# A nanobody and a Parabacteroides collagen-like protein, swap by swap

The target was a collagen-like protein from Parabacteroides.

Target sequence: MKRFLLLLFLTLTVFTACEGPSGPPGRDGQDGQDGNSMYWFVKTYTIHEKDWELYTDEDGLNPYYMCEVPIKELSDDIYYDGNVFAYLIMNFDQQNEVQTPLPYTHPAENVQGQEWSEIVHFDYMPGSIAFYVTYSDFATNVWPGDLHFRVVMNY

Starting nanobody: EVQLVESGGGVVQPGGSLRLSCAASGFTFSKYTMYWYRQAAGIERELIAGINSKGKTGYVKSVKGRFTISRDNSENTMYLQMNSLRAEDTGLYYCAKYKKLADGGPYLLKDDNLYWGQGTLVTVSS

The two are predicted to dock like this:
Amino acid sequence: MKRFLLLLFLTLTVFTACEGPSGPPGRDGQDGQDGNSMYWFVKTYTIHEKDWELYTDEDGLNPYYMCEVPIKELSDDIYYDGNVFAYLIMNFDQQNEVQTPLPYTHPAENVQGQEWSEIVHFDYMPGSIAFYVTYSDFATNVWPGDLHFRVVMNY
Amino acid sequence: EVQLVESGGGVVQPGGSLRLSCAASGFTFSKYTMYWYRQAAGIERELIAGINSKGKTGYVKSVKGRFTISRDNSENTMYLQMNSLRAEDTGLYYCAKYKKLADGGPYLLKDDNLYWGQGTLVTVSS
Repeated sequence: MKRFLLLLFLTLTVFTACEGPSGPPGRDGQDGQDGNSMYWFVKTYTIHEKDWELYTDEDGLNPYYMCEVPIKELSDDIYYDGNVFAYLIMNFDQQNEVQTPLPYTHPAENVQGQEWSEIVHFDYMPGSIAFYVTYSDFATNVWPGDLHFRVVMNY
Repeated sequence: EVQLVESGGGVVQPGGSLRLSCAASGFTFSKYTMYWYRQAAGIERELIAGINSKGKTGYVKSVKGRFTISRDNSENTMYLQMNSLRAEDTGLYYCAKYKKLADGGPYLLKDDNLYWGQGTLVTVSS
């Protein structure tokens, strides 16, 4: 599957550490330091209901929802030699909050006994990560709501 | 100029049947994926069925097993056979044509990527 948003990668802002009147030591996504080749980036993304877009595959008949997010910290080094992990955050900001590693597959059933699977998953390329909600069949009447994802990268 | 004209809508009792037609012109009908959408009052249009140039079909859960999409390339016409109709099937039914022949890539089903008919009204009530 190809993604059409390659050109958007060029608009990402590079975060740099600043020196000055004792400015903050770090920024979001810059927790790691390569001492023993460990580099850590952790960031939470909220994808709002309105941000999901409906796509199909090349047959025109296998729909899925997708939202691509720029992430300049996803360097070539991380893409080829590092790790990228993503988690769905369930019950976000509640006492019973949990993180579920992607891909997350969830069986669903309506009151008529029709069954399908809902799959929350992701992929990535240098500079971007895409989140997906797909169904086991042509089920586009269930628009994803607000979903919260935690992305962890290391090198 | 692409034109899509729906017909066959009407009033029907629950459990009844209707057959919708979409007459197409202004393009090579056989080469394009065609869709049926519907719109209930106060709600955005929703995709309900599709049929590609190879005749493969797809349906949303709420209509699968009750609705059948088909096409007749010799008459440039797409059909939707609707059986076992329910009150929630009430709405304005549109046929839609994807604007591009996609080659090897995903299709973005956004309103601006589709040509639309004017719609035909289906009312399911006793």

All structures and binding outcomes here are computer predictions, not measurements.

## CDR3 and its neighbours at the interface

Y107R, in the nanobody's CDR3 loop (numbered sequentially along the chain), gave a predicted loss in binding. Y107 had made a backbone-to-backbone hydrogen bond with target T56, hydrogen-bonded to the backbone of target E58, and rested against E58 and G60. Arginine might seem a match for this acidic stretch, but the variant could not be placed reliably on the target. Perhaps a flat ring fits there better than a flexible, charged chain. The starting design remained the parent, the best design so far and the base for the next swap.

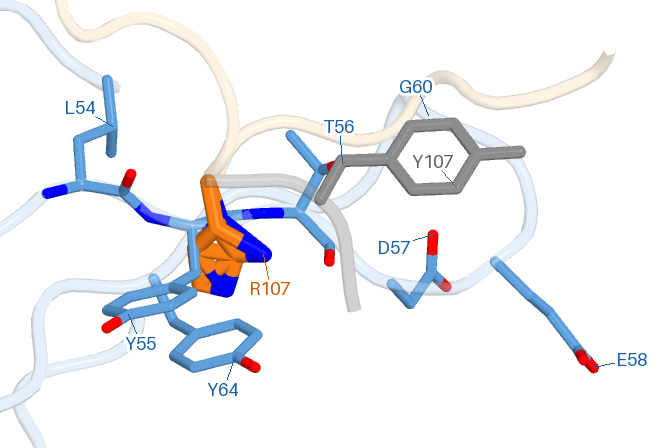
Y107R overlaid on the parent's pose, with the old side chain gray, the new one orange, and target residues including T56, E58 and G60 blue. Here and below, any dashes link polar atoms that lie close in one sampled model; a bond that most other predictions lack is treated as absent in the text.

Y59L+L101P produced a predicted gain and became the parent. Binder position 59, in CDR2, only grazed target F138 as either tyrosine or leucine, and position 101, in CDR3, had no consistent contact before or after. Binder Y107 even lost its hydrogen bond to the target E58 backbone. Proline may have stiffened CDR3 usefully, but the contacts don't explain the gain, and neither swap can be credited alone.

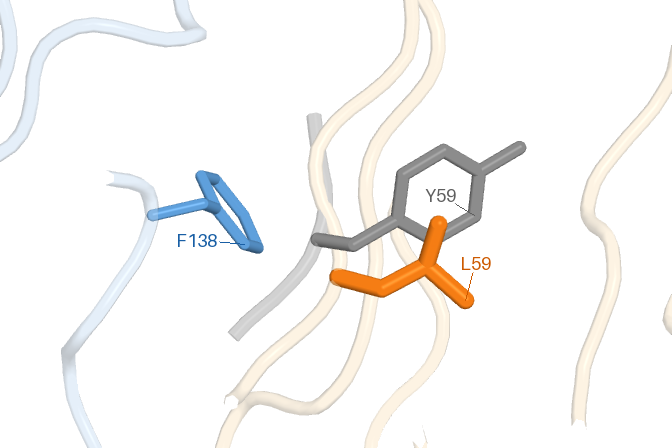
Y59L beside target F138.

With T33Y+L108F, the result was a predicted loss. In CDR1, T33 had only brushed target D59 and G60, whereas tyrosine pressed against both and hydrogen-bonded to the target E58 backbone. In CDR3, F108 lay against target E53 and Y55, as leucine had. The larger side chains added contact without improving the design, and the contacts don't reveal which swap carried the cost.

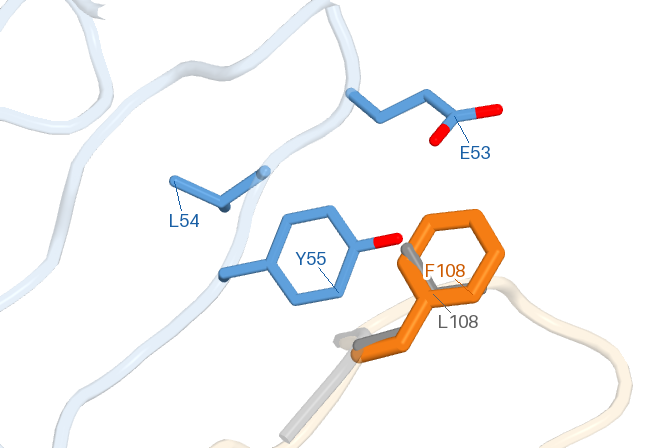
L108F with target E53, L54 and Y55.

## Around the target's D57–N62 loop

N52Y brought a large predicted loss. In the parent, this CDR2 asparagine sat in light contact with target D59 and L61. With tyrosine there, the complex had no dependable modelled arrangement. One plausible reading is that the gap beside this target loop admits a small polar amide but not an aromatic ring.

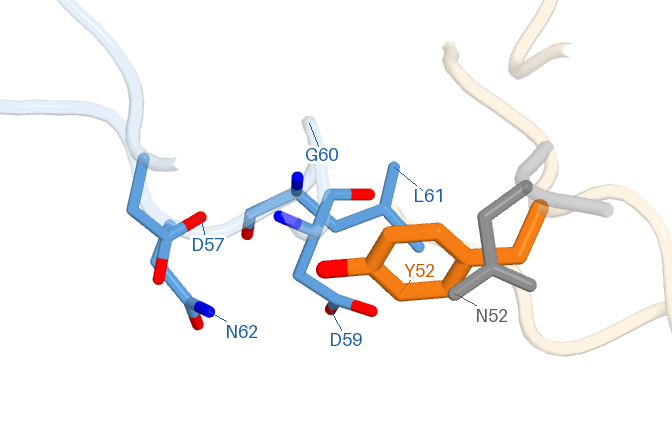
N52Y overlaid on the parent's pose, near target D59, G60 and L61.

A large predicted loss followed G50S+L108P. G50, in CDR2, had just reached target L61, while binder L108 had lain across E53 and Y55 on a target strand. The variant's position was too uncertain to read new contacts. Proline removes a backbone NH and tends to disrupt strand pairing, which could have disturbed CDR3, though serine may have contributed too.

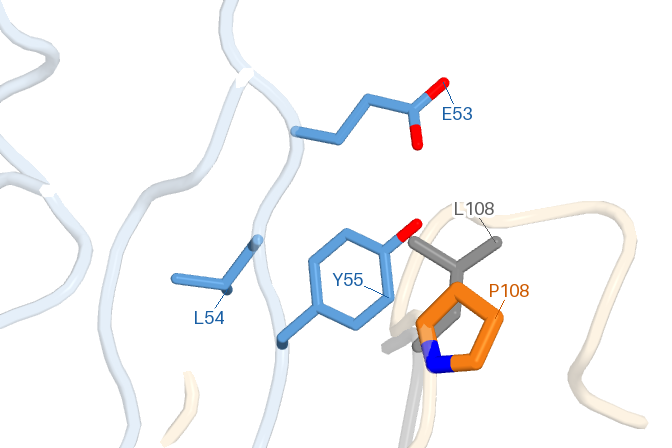
L108P next to target E53, L54 and Y55.

G105F, in CDR3, came out as a large predicted loss. The glycine had no lasting contact with the target, yet phenylalanine left the nanobody without a trustworthy placement. Glycine permits tight turns that other residues find costly, so its job may have been to shape the loop.

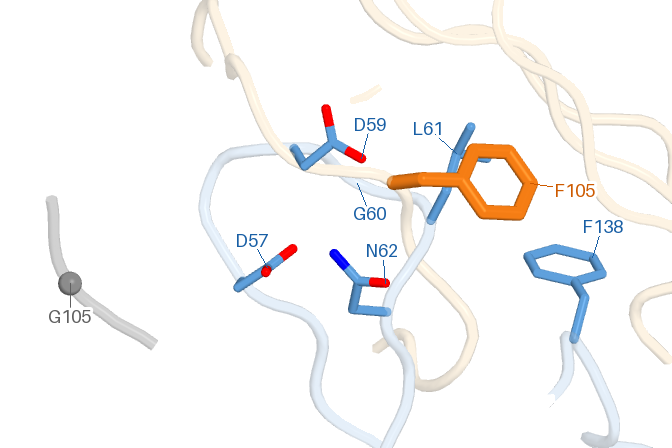
G105F overlaid on the parent's pose, with target D57, D59, G60 and L61.

For N52W, the predicted loss was large. The asparagine's faint contacts with target D59 and L61 gave way to a complex that could not be modelled with confidence. Tryptophan is bulkier still than tyrosine, and the two results together suggest limited room at binder position 52.

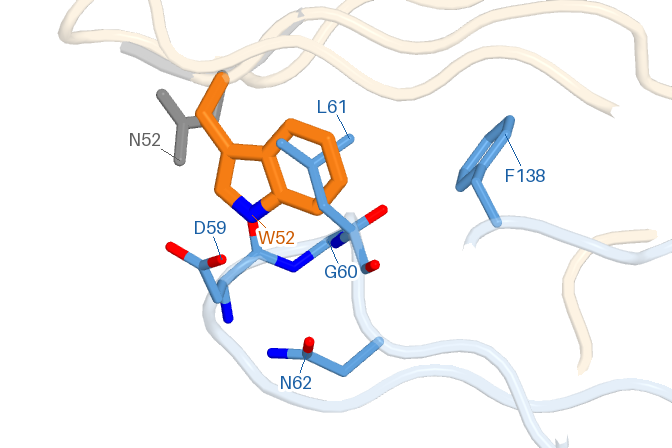
N52W overlaid on the parent's pose, near target D59, G60, L61 and N62.

## CDR2 and the surface around target L61

G58F delivered a predicted gain. In CDR2, the glycine had scarcely reached target L61, while phenylalanine settled against target L61, N62, P63 and F138. Leucine, proline and phenylalanine offer a largely nonpolar surface, and the ring probably helped by covering it and bridging two separate stretches of the target chain. This variant became the parent.

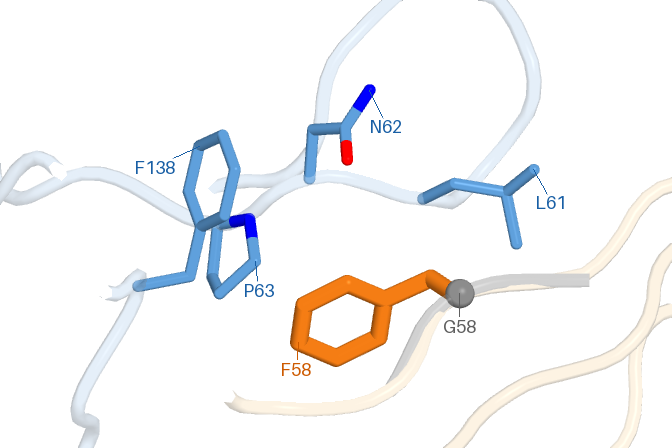
G58F, with the earlier binder overlaid on the new pose, among target L61, N62, P63 and F138.

F58H+P106Q led to a large predicted loss. Binder F58 had covered target L61, N62, P63 and F138, and P106, in CDR3, had skimmed target Y55 through E58 as well as Y64. No reliable pose emerged for the variant. Histidine is more polar than phenylalanine, and glutamine lacks proline's rigidity, so either swap or both could have been responsible.

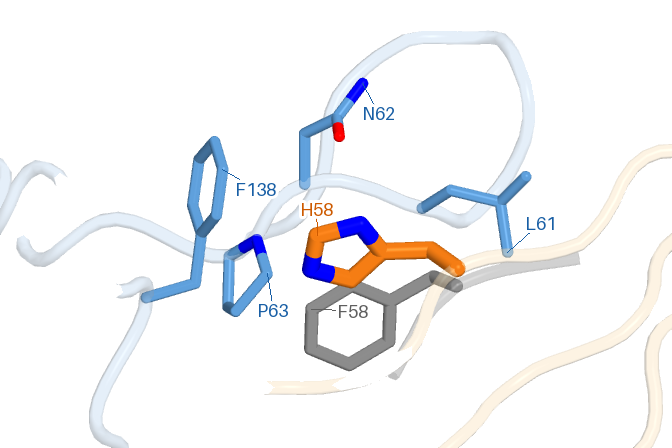
F58H with target L61, N62, P63 and F138.

I51F registered a predicted gain and was carried forward in the new parent. This CDR2 position made only glancing contact with target L61 before and after. The differences lay elsewhere: binder K56 now leaned on target D59 and binder V60 on target A139, while binder L47 stopped packing against target T140. The ring may have acted indirectly, by adjusting how CDR2 and the adjoining framework sat.

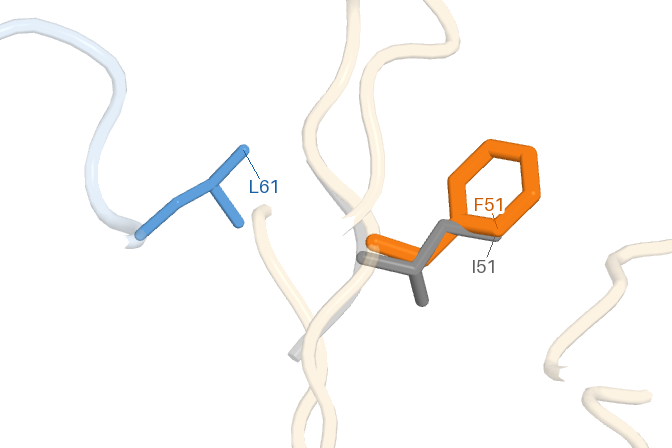
I51F near target L61.

## Where CDR3 and CDR2 meet the target's strand and loop

G105R+L109V showed a large predicted loss. In CDR3, valine kept L109's backbone hydrogen bond with target L54 and its contact with target T56, but the shorter side chain no longer packed against L54. Binder position 105 only skirted target D57 and E58 as either residue. Among other shifts, the salt bridge to target D59 passed from binder K54's neighbour K56 to K54 itself. The thinner strand packing may have mattered, but this pair could not separate it from the arginine's effect.

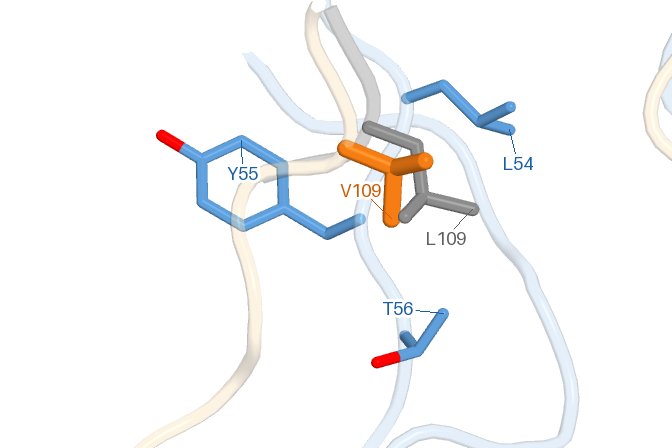
L109V against target L54, Y55 and T56.

Restoring glycine with F58G caused a large predicted loss. The ring's contacts with target L61, N62, P63 and F138 shrank to a slight touch on L61. Binder Y107 also gave up a hydrogen bond and packing with target T56. New contacts, from Y107 to target E58 and from binder E46 to target N141, apparently could not make up for the uncovered nonpolar patch.

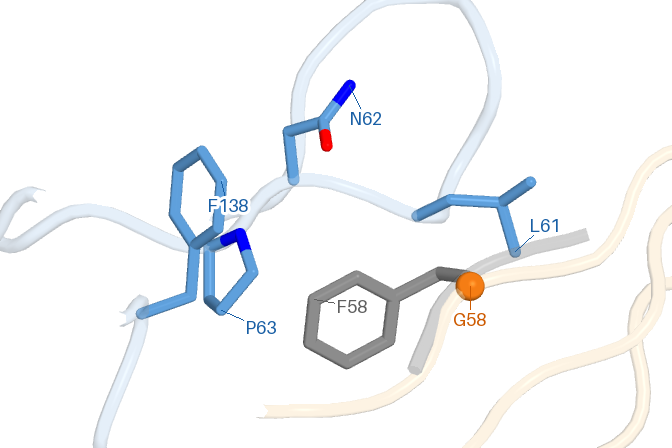
F58G facing target L61, N62, P63 and F138.

The outcome of G50S+F58N was a predicted loss. Asparagine stayed against target L61 and hydrogen-bonded to the target N62 backbone, but lacked the ring's packing with P63 and F138. Serine made only marginal contact with target G60 and L61, little more than glycine had. Among the wider changes, binder Y35 lost its hydrogen bond to the target G60 backbone. Reduced nonpolar coverage is a likely factor, although the serine's share is unknown.

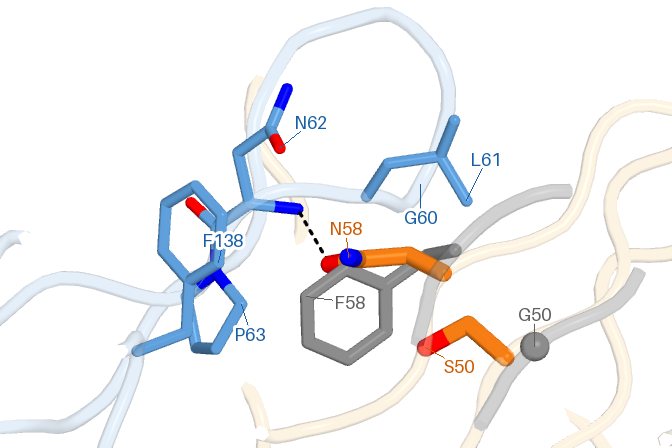
G50S+F58N with target G60, L61, N62, P63 and F138.

On its own, G105R gave a large predicted loss. Like the glycine, arginine hardly met target D57 and E58, and it formed no salt bridge with either. Elsewhere, packing disappeared between binder K56 and target D59, binder F58 and target N62, and binder V60 and target A139, although binder Y35 and L47 gained some. A change in CDR3's shape may have spread across the interface. Since this swap sufficed for a large loss, the earlier pair says little about L109V.

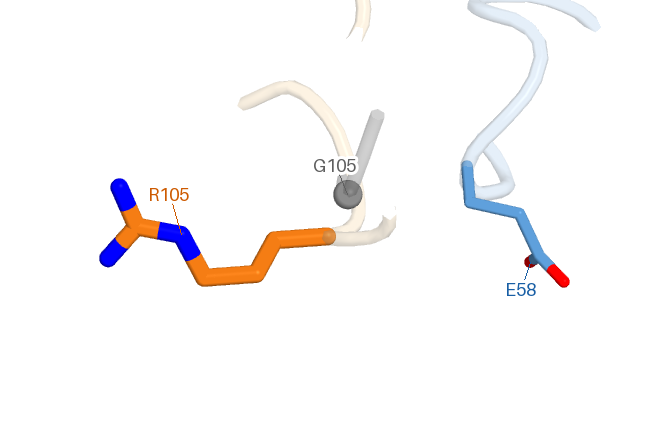
G105R beside target E58.

G105L ended in a predicted loss. Leucine, too, stayed at the fringe of target D57 and E58. Binder K54 gained a salt bridge with target D59, but binder K56 and V60 lost their packing against target D59 and A139, respectively. Aromatic, charged and aliphatic replacements had all fared worse than glycine, leucine less severely, which points to a need for small size or backbone freedom.

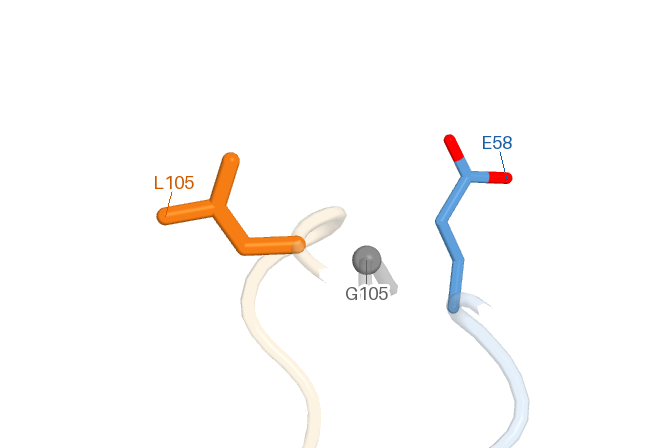
G105L beside target E58.

A large predicted loss came with L109D. The binder's leucine had paired its backbone with target L54 and nestled against L54 and T56, whereas the aspartate variant could not be confidently positioned. Aspartate can make the same backbone bond in principle, so the likelier problem was placing a short, charged side chain against the target's leucine.

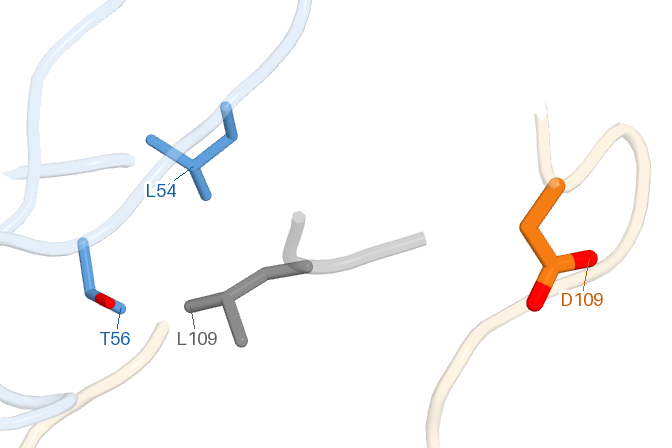
L109D overlaid on the parent's pose, next to target L54 and T56.

F58N alone resulted in a predicted loss. Asparagine hydrogen-bonded to the target L61 backbone and kept contact with target L61 and F138, but the packing with N62 and P63 was gone. Binder L47 also shifted from target P63 to F138, and binder Y107 lost a hydrogen bond to target T56. The amide seems to have filled part of the ring's role, costing less than glycine did, but its hydrogen bond apparently could not replace broad nonpolar contact.

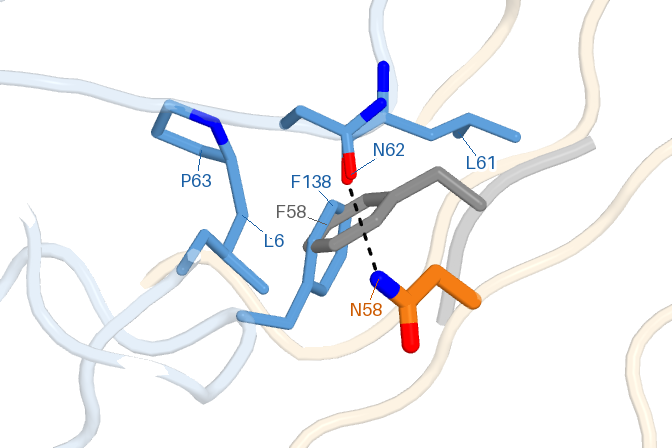
F58N with target L61, N62, P63 and F138.

## The interface as a whole

The best design overall was the parent established by I51F. It carried I51F+G58F+Y59L+L101P and represented a large predicted gain over the start.

Its sequence: EVQLVESGGGVVQPGGSLRLSCAASGFTFSKYTMYWYRQAAGIERELIAGFNSKGKTFLVKSVKGRFTISRDNSENTMYLQMNSLRAEDTGLYYCAKYKKPADGGPYLLKDDNLYWGQGTLVTVSS

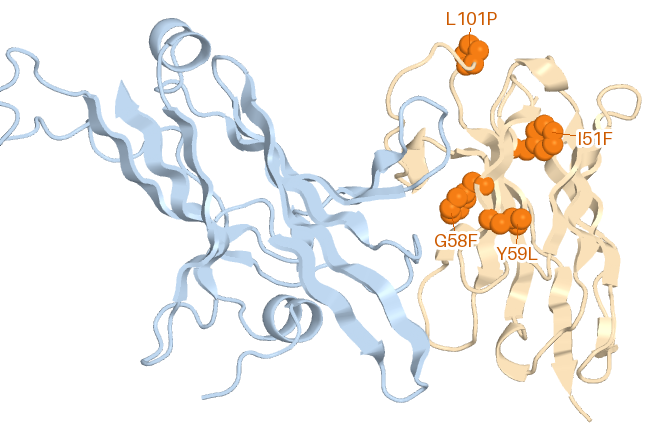
The final complex, with the target pale blue, the binder pale orange, and the side chains that differ from the start as orange spheres.

The predictions favor a binder that pairs with the target's strand and covers the nonpolar patch nearby. Along the strand, binder Y107 and L109 made backbone hydrogen bonds with target T56 and L54, binder L108 lay against target E53 and Y55, and binder K110 formed a salt bridge with E53. Tyrosine at 107 and leucine at 109 were preferred to the charged residues tried. Leucine is also the safer choice at 108, though its replacements appeared only in paired swaps.

The best-supported preference at the patch was for a large hydrophobic ring at binder position 58, where phenylalanine spanned target L61, N62, P63 and F138 and outranked both asparagine and glycine. Phenylalanine was also favored at binder position 51, probably indirectly, while L59 and P101 were supported only as a pair.

Polar contacts surrounded this core. Binder Y35 and N52 hydrogen-bonded to the backbones of target G60 and D59, and binder K56 formed a salt bridge with D59. The nanobody's framework residues E46, L47, V60 and K61 met the target's D137–N141 loop, though no swap tested them.

The predictions argue against aromatic bulk at binder position 52, against replacing the glycine at 105, and against a negative charge at 109. They favor keeping 52 and 105 small, even where light contact with the target makes them look like space to fill.